Q: How does this starting nanobody sit on its target, a sequence from Rap guanine nucleotide exchange factor 6?

Target: MARASERHFLHCLKKHIPQRTADDLDIIYAYLRGLEALSSLREPALRAICKNVRYEFHDANDILYCRGEISSCWYILLTGSVFIDGSMFLPRSSFGKRTAGCARRPNECLILEPSEMIVVSL

Starting design: EVQLVESGGGLVQPGRSLTLSCAASGFAFRETTFGWYRQAPGKQRELVAAIGSEGADYADSVKGRFTISRDNAKNSIYLQMNSLRPEDTALYYCAAVEVIRGKVNLYWGQGTQVTVSS

In silico complex, binder last:
């Protein structure tokens, strides 16, 4: 039951953004509402995120972003792990959010193992 | 050159405790980030605990029951597993992260089996 719901979410998330239907957006919303990293958002803000949220997959040893790059998005890890400034990040953790007054990545992000993630545009 | 050797696995009853050990050699131990992964039959390997210079972090499924620790003098990493459940049954791997000029190397031991069964 729960596995089928998660697979349906991923199917909807992986669609090209202009091809998402109202039903797709509802499925994405239902899944994202359950994530701790998004739990502080009220419904209108979360529904706005659903319109542009995307899926990315990265292989081990990819560099997701470099130190000094302009931050245009942040991430929620679905599977795998990433390494930032000496810390390993686990699934359902978020990372890559801007700090106040800093538009650039303070540290590189390395992919430790094949990883799937949700990408939230700023 | 580098080596990770796990030990301490075994068969235990639900609700009991077990301590896993990992002897690490060939690393700059104090500056290395270590983790414990597990892989249950038919499932993907998952990171359950990690420890670096800044502290420890845990997967939700083990938080409050498992504790990762390190002994810099003995070049050893430990996983204290309390209140064990049947779903904790898995092959447990010690892992180390080494980063050299932007290249990440993830090293693994051979693993130690933990079986939780009545």
């Amino acid at each position: 039951m729960a596995r089928a719901s998660e697979r349906h979410f991923l199917h909807c998330l992986k669609k090209h953004i202009p091809q998402r239907t109202a039903d797709d957006l509802d499925i994405i919303y239902a899944y994202l509402r359950g994530l701790e990293a998004l739990s502080s958002l009220r419904e209108p803000a979360l529904r706005a995120i659903c319109k542009n949220v995307r899926y990315e997959f990265h292989d081990a040893n990819d560099i997701l972003y470099c130190r000094g790059e302009i931050s245009s998005c942040w991430y929620i890890l679905l599977t795998g792990s990433v390494f930032i400034d000496g810390s390993m990040f686990l699934p359902r953790s978020s990372f890559g959010k801007r700090t106040a007054g800093c538009a650039r990545r303070p540290n590189e992000c390395l992919i430790l193992e094949p990883s799937e993630m949700i990408v939230v545009s700023l | 050159e580098v080596q990770l050797v796990e030990s301490g696995g075994g068969l235990v009853q639900p609700g009991r405790s077990l301590t896993l050990s990992c002897a690490a050699s060939g690393f700059a131990f104090r500056e290395t980030t270590f983790g414990w992964y597990r892989q249950a039959p038919g499932k993907q390997r998952e990171l359950v605990a990690a420890i670096g210079s800044e502290g420890a972090d845990y997967a939700d499924s083990v938080k409050g029951r498992f504790t990762i620790s390190r002994d810099n003098a003995k070049n050893s990493i430990y996983l204290q597993m309390n209140s064990l459940r049947p779903e904790d049954t898995a092959l447990y791997y010690c892992a180390a992260v080494e980063v050299i000029r932007g290249k990440v190397n993830l090293y693994w031991g051979q693993g130690t089996q933990v079986t939780v069964s009545s």

A: It covers a largely hydrophobic patch of strands and loops. The binder's CDR3 rests against target Phe83, Leu110 and Leu112, while binder Thr33, Tyr37, Leu47, Ala50 and Val97 surround target Met88. Numbering is sequential along each chain, with no antibody scheme. All structures and binding outcomes here are computed, and none has been measured.

Q: Take the binder replacements F34V+V97L. Phe34 in CDR1 grazes target Met88, and Val97 in CDR3 contacts target Phe83, Met88 and Leu112. How does this design compare with the start?

A: It is predicted to bind far more weakly, so the start remains the incumbent, the best design so far. No reliable pose emerges. Losing the ring may hollow out the nanobody's core, or leucine may crowd the interface, but the effects can't be separated.

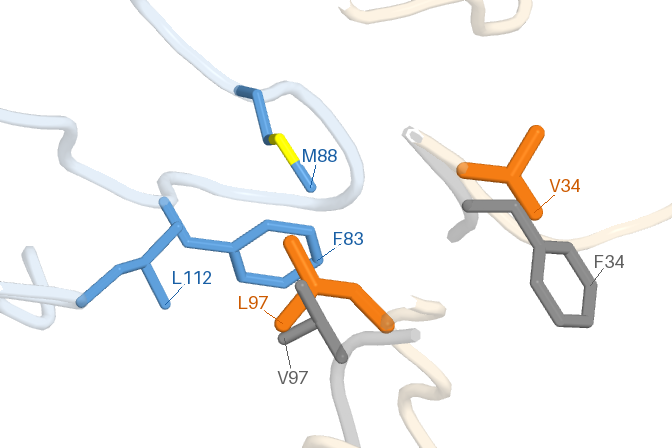
F34V+V97L is shown with old side chains in gray, new ones in orange, and target Phe83, Met88 and Leu112 in blue. Each close-up shows one of several predicted models, with close polar atoms joined by dashes; only those that persist from model to model count as bonds in the text.

Q: Gly35 in CDR1 only skims target Met88. Does G35D make the binder stickier?

A: No, it is modelled as less sticky than the incumbent. Asp35 forms a salt bridge with target Arg98, but the binder sits differently. A charge beside the hydrophobic patch may disfavor the original pose by more than the bridge repays.

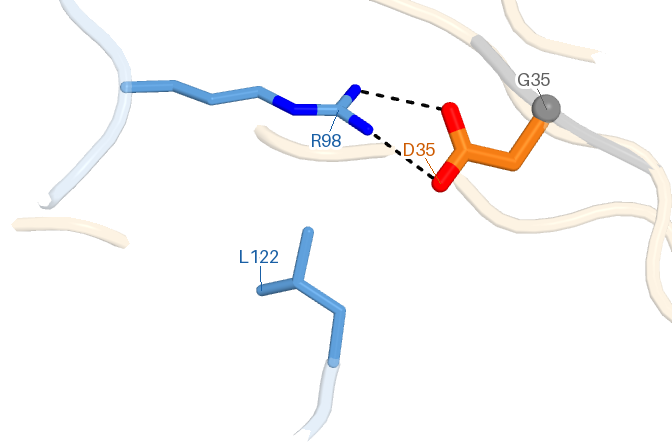
G35D is shown with target Arg98 and Leu122, the old binder laid onto the new pose.

Q: In CDR2, Ala50 rests against target Met88 and Gly52 just reaches target Gly86. Could A50D+G52Q weaken the interaction?

A: Yes, it is expected to weaken it greatly, and no dependable pose is found. Burying a carboxylate against methionine is a plausible cost, though this pair alone can't assign the blame.

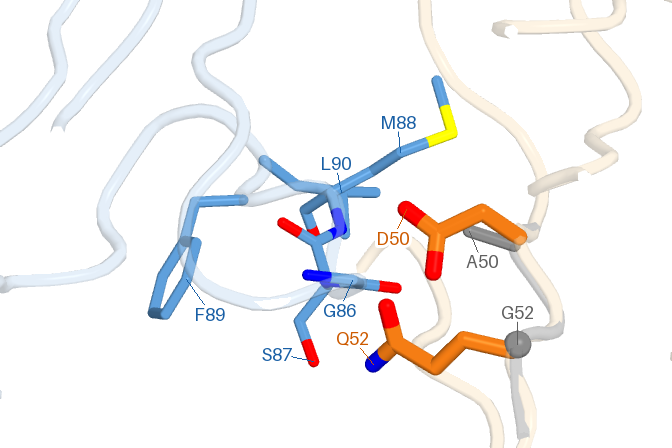
A50D+G52Q is laid onto the earlier pose, beside target Gly86, Ser87, Met88 and Leu90.

Q: Thr33 in CDR1 contacts target Phe83 and Met88 and hydrogen-bonds to the backbone of target Gly86. Val104 in CDR3 meets target Asn61, Leu110 and Leu112. Is T33Q+V104H bad news for binding?

A: Yes, predicted binding suffers badly, leaving no trustworthy pose. Both replacements put larger, polar side chains against hydrophobic surface, so either might be responsible.

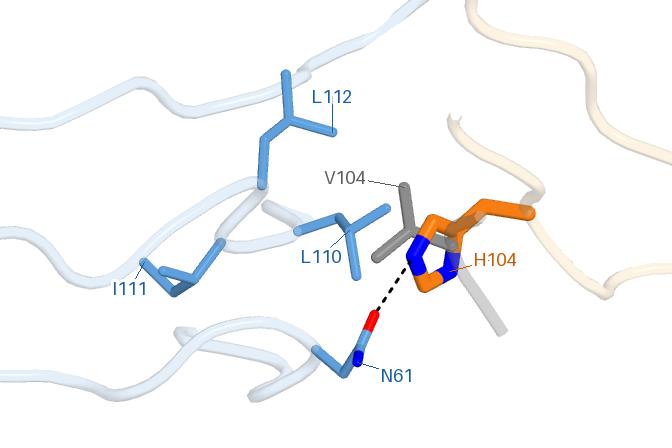
V104H is shown with target Asn61, Leu110, Ile111 and Leu112.

Q: V104I alters that same valine, next to target Asn61, Leu110 and Leu112. If my budget covers only designs that improve binding, does it qualify?

A: It qualifies: predicted binding goes up, and this becomes the incumbent. Ile104 contacts target Phe83, Glu108 and Leu110. Elsewhere, binder Arg45 gains a salt bridge with target Glu113, while binder Tyr37 loses contact with target Met88. The extra carbon probably helps the side chain reach the aromatic ring while staying branched and hydrophobic.

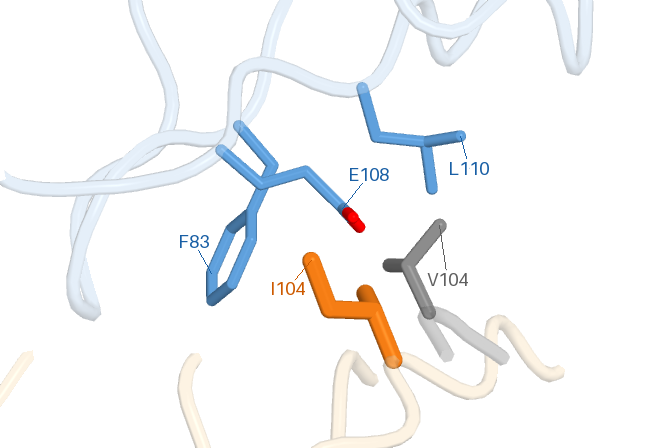
V104I is shown with target Phe83, Glu108 and Leu110, the old binder laid onto the new pose.

Q: Ala59 in CDR2 brushes target Leu90, and Val97 sits against target Phe83, Met88 and Leu112. How does A59W+V97F compare with the incumbent?

A: It is computed to bind far more weakly, with no convincing pose. Both replacements add bulky rings, and either may hold the surfaces apart despite being hydrophobic.

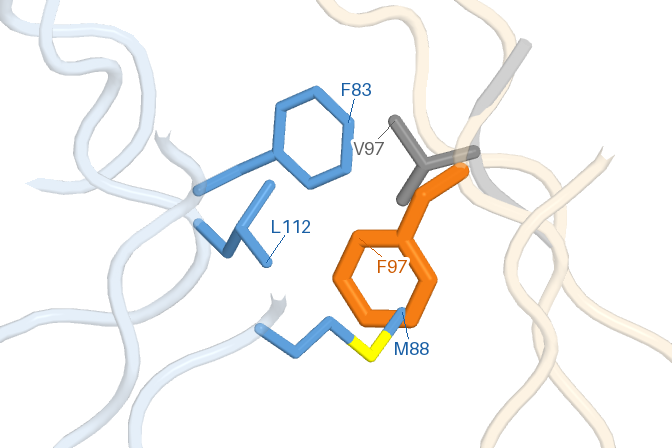
V97F is laid onto the earlier pose, with target Phe83, Met88 and Leu112.

Q: Tyr58 in CDR2 has only marginal contact with target Leu90. Is the binder stickier with Y58R?

A: No, it is predicted to be less sticky. Arg58 still just grazes target Leu90, but contacts shift elsewhere. Binder Arg45 loses its salt bridge, binder Leu47 leaves target Ser81, and binder Ile104 trades target Phe83 for Leu112. Binder Tyr37 gains contact with target Met88 and a hydrogen bond to target Glu113, apparently too little to compensate.

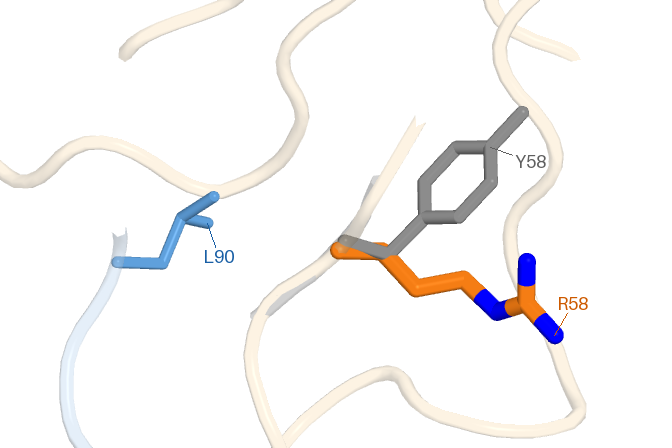
Y58R is shown beside target Leu90.

Q: Phe34 hardly reaches target Met88, and Val99 in CDR3 leans on target Phe83. Could F34S+V99I weaken the interaction?

A: Yes, the predicted weakening is large. Ser34 and Ile99 keep the same contacts, so these don't explain it. Position 34 typically points into a nanobody's core, where serine would leave a cavity, but this design doesn't isolate that replacement.

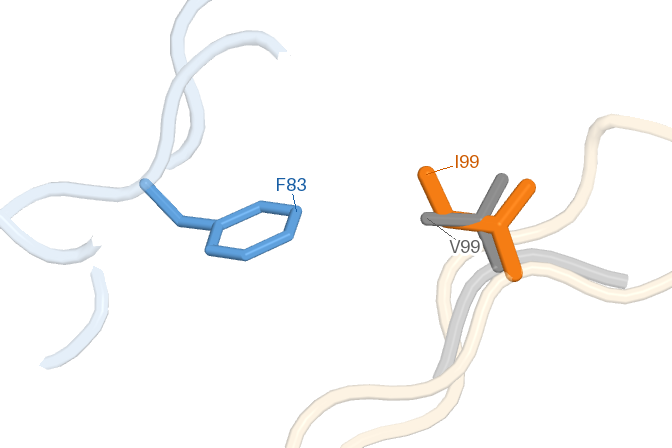
V99I is shown with target Phe83.

Q: Ala95, at the base of CDR3, lightly touches target Met88. Frankly, is A95Y bad news?

A: Yes, modelled binding suffers greatly, and no pose can be trusted. There is probably too little room for a tyrosine ring where a methyl group sits.

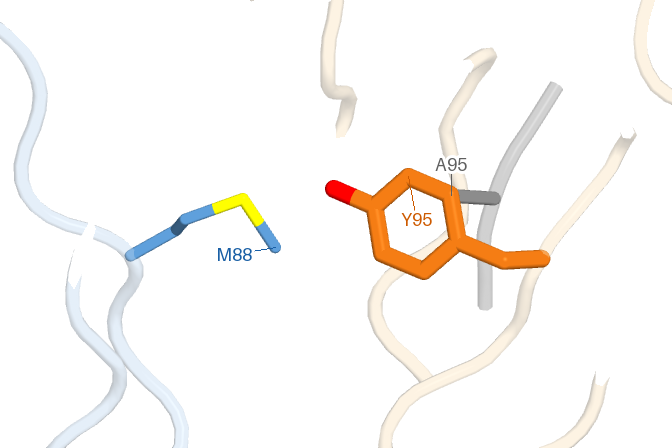
A95Y is shown with target Met88.

Q: A50T+G52Q replaces Ala50, which lies on target Met88, and Gly52, which skims target Gly86. Does it earn a place in an improvements-only budget?

A: It does: computed binding rises, and both replacements join V104I in the incumbent. Thr50 keeps the contact with target Met88, and Gln52 grazes target Gly86 and Ser87. Since G52Q also appears in A50D+G52Q, aspartate is the likelier culprit there, though the backgrounds differ. Neither replacement can take sole credit for this gain.

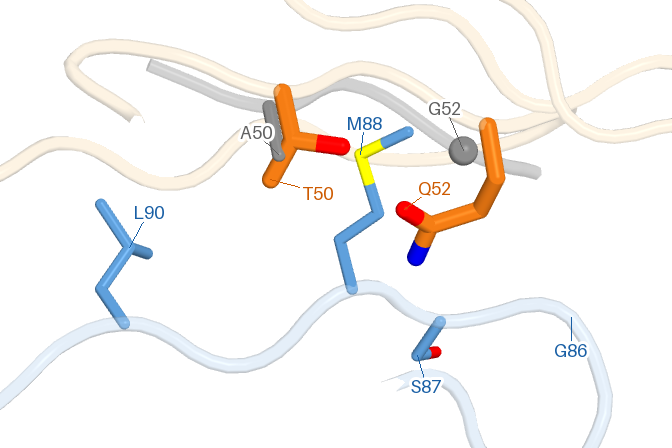
A50T+G52Q is shown with target Gly86, Ser87, Met88 and Leu90.

Q: Leu106 in CDR3 contacts target Leu112. How does L106P bind compared with the incumbent?

A: More tightly, by prediction, so L106P is carried forward too. Pro106 touches both target Leu110 and Leu112, although binder Trp108 loses contact with target Glu113. The compact ring may fit the leucine pair better, and its restricted backbone may steady the loop.

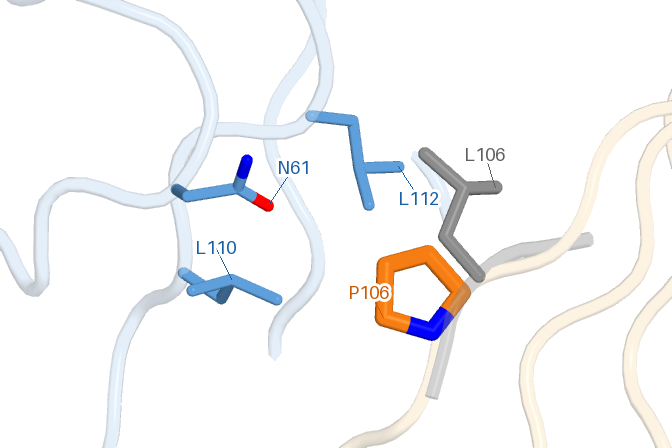
L106P is shown with target Asn61, Leu110 and Leu112.

Q: Val99 still rests on target Phe83. Does V99I alone make the binder stickier?

A: No, it is modelled as about equally sticky, so the incumbent keeps valine. Ile99 makes the same contact, and the extra carbon seems merely tolerated. That points to F34S as the likely problem in F34S+V99I, although the incumbent has since changed.

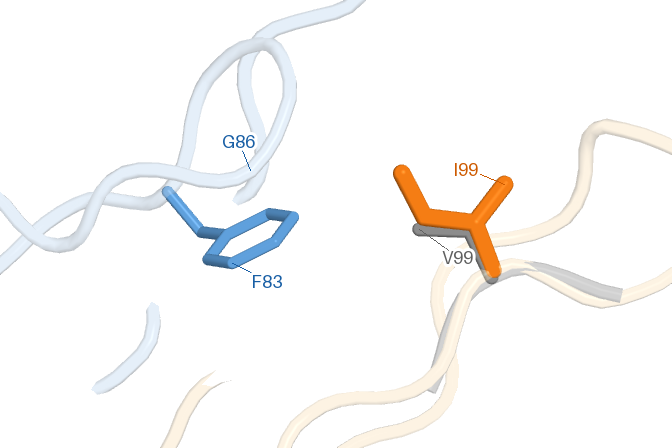
V99I is shown with target Phe83 and Gly86.

Q: Thr33 now contacts target Phe83, Gly86 and Met88, and keeps its hydrogen bond to that glycine's backbone. Could T33A weaken the interaction?

A: Unlikely; predicted binding stays similar, and the incumbent stands. Ala33 retains only target Met88, and binder Gln52 loses a hydrogen bond that it makes to target Ser87 in the incumbent. Binder Tyr37 regains target Met88, which may compensate, or those hydrogen bonds may be worth little more than bonds to water.

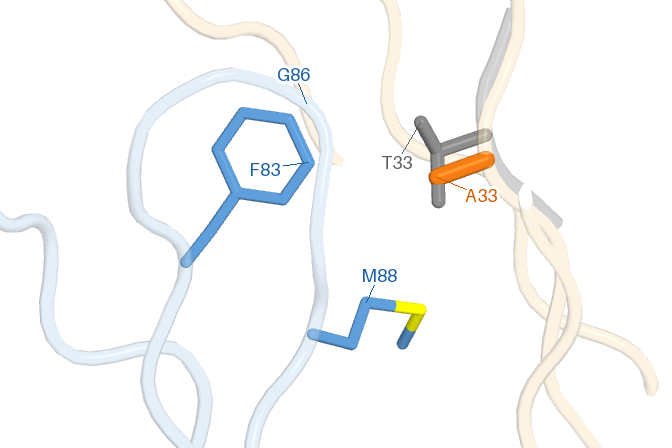
T33A is shown with target Phe83, Gly86 and Met88.

Q: Glu31 in CDR1 has no consistent contact with the target. Is E31L bad news for binding?

A: No, the prediction is neutral, and the incumbent keeps glutamate. Leu31 finds no lasting partner either, which probably explains why removing the charge matters so little.

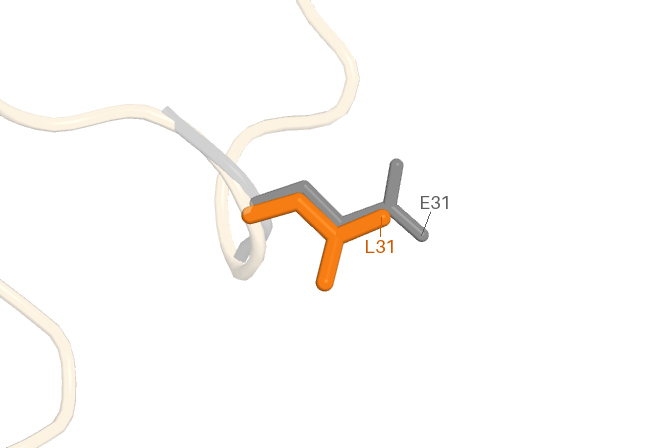
E31L is shown with no target residue close enough to draw.

Q: Asn105 in CDR3 also lacks a stable target contact. Would N105S qualify for my budget?

A: It wouldn't; expected binding is flat. Ser105 doesn't engage the target either. Although both its neighbors are in the interface, this side chain presumably points away.

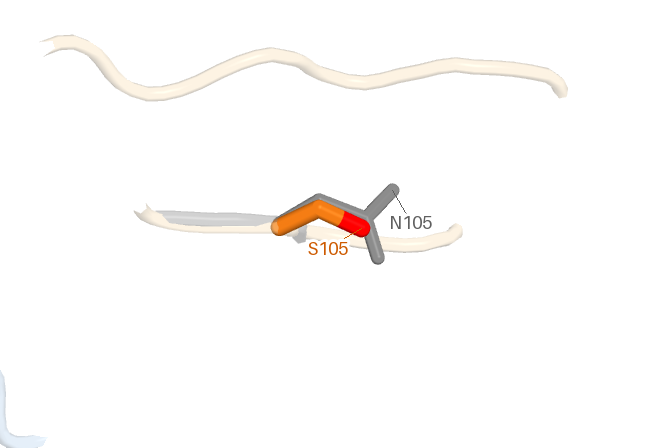
N105S is shown with no target residue within drawing range.

Q: Tyr58 still only brushes target Leu90. How does Y58R compare on the present incumbent?

A: It is again predicted to bind more weakly. Arg58 holds no regular target contact. Binder Asp60 and Val62 take over from binder Asp57 against target Leu90, and binder Pro106 loses target Leu110. Distant contacts shift in both Y58R designs, suggesting that tyrosine helps set how the binder sits.

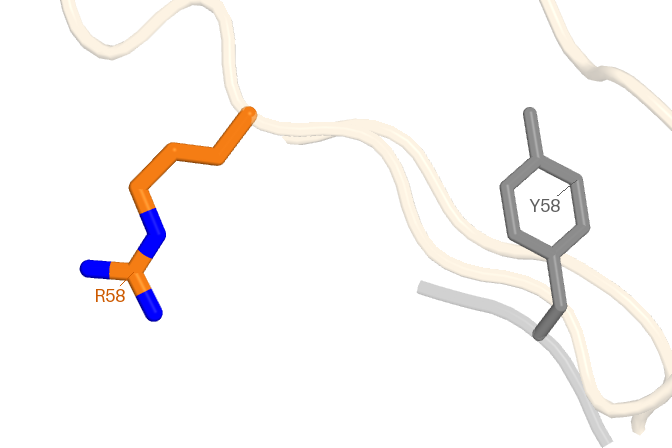
Y58R is shown with the old binder laid onto the new pose and no target residue near enough to draw.

Q: Val97 now lies against target Phe83 and Leu112. Does V97M make the binder stickier?

A: No, it is computed to be far less sticky. Met97 keeps both partners and adds target Met88, while binder Gln44 loses its hydrogen bond to the backbone of target Pro114. A longer side chain may wedge the surfaces apart even as it touches more of the target.

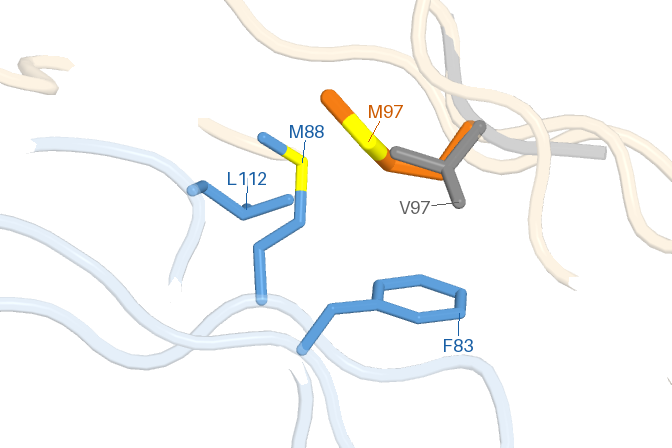
V97M is shown with target Phe83, Met88 and Leu112.

Q: With Val97 on target Phe83 and Leu112, and Pro106 on target Leu110 and Leu112, could V97I+P106S weaken the interaction?

A: Yes, a large loss is predicted. Ile97 adds target Met88, but Ser106 only skims target Asn61 and Leu112. Binder Gln44 loses its hydrogen bond, and binder Arg45 loses its packing and salt bridge with target Glu113. Crowding at 97, lost hydrophobic contact at 106, or both could be responsible.

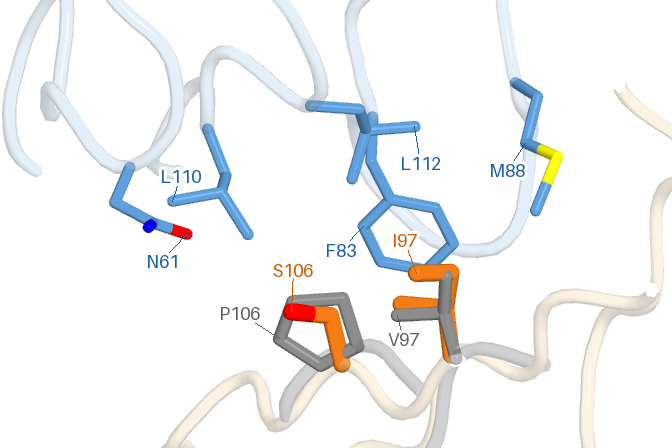
V97I+P106S is shown with target Asn61, Phe83, Met88, Leu110 and Leu112.

Q: Which design is best overall?

A: The incumbent carrying A50T+G52Q+V104I+L106P. It has a confidently modelled interface and is predicted to bind far better than the start.

Final design: EVQLVESGGGLVQPGRSLTLSCAASGFAFRETTFGWYRQAPGKQRELVATIQSEGADYADSVKGRFTISRDNAKNSIYLQMNSLRPEDTALYYCAAVEVIRGKINPYWGQGTQVTVSS

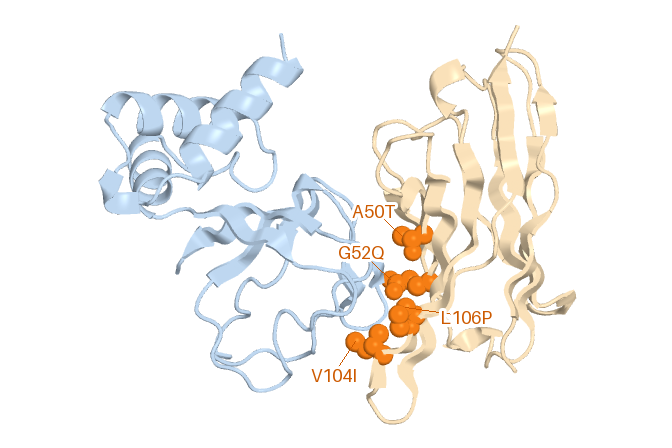
The whole final complex has the target in pale blue, the binder in pale orange, and the side chains of A50T+G52Q+V104I+L106P as orange spheres.

Q: So what does this target want from a binder?

A: The predictions favor closely fitted hydrophobic side chains over target Phe83, Leu110 and Leu112. In the binder, that means valine at 97, valine or isoleucine at 99, isoleucine at 104 and proline at 106. Against target Met88, alongside binder Leu47, they favor a small, uncharged residue at 50, with Thr50 and Gln52 the best pairing tried.

Polar contacts border this patch: binder Tyr37 with target Ser81, binder Gln44 with the backbone of target Pro114, binder Arg45 with target Glu113, and binder Gln52 with target Ser87. Their individual worth is untested. Binder position 33 accepts threonine or alanine, and 31 and 105 tolerate the replacements tried.

The predictions also favor keeping binder Phe34, Gly35, Tyr58 and Ala95, little as they touch the target. They argue against aspartate near target Met88 and against extra bulk at binder 95 or 97. Every design that enlarges Val97 is predicted to bind far worse, though only V97M tests that alone.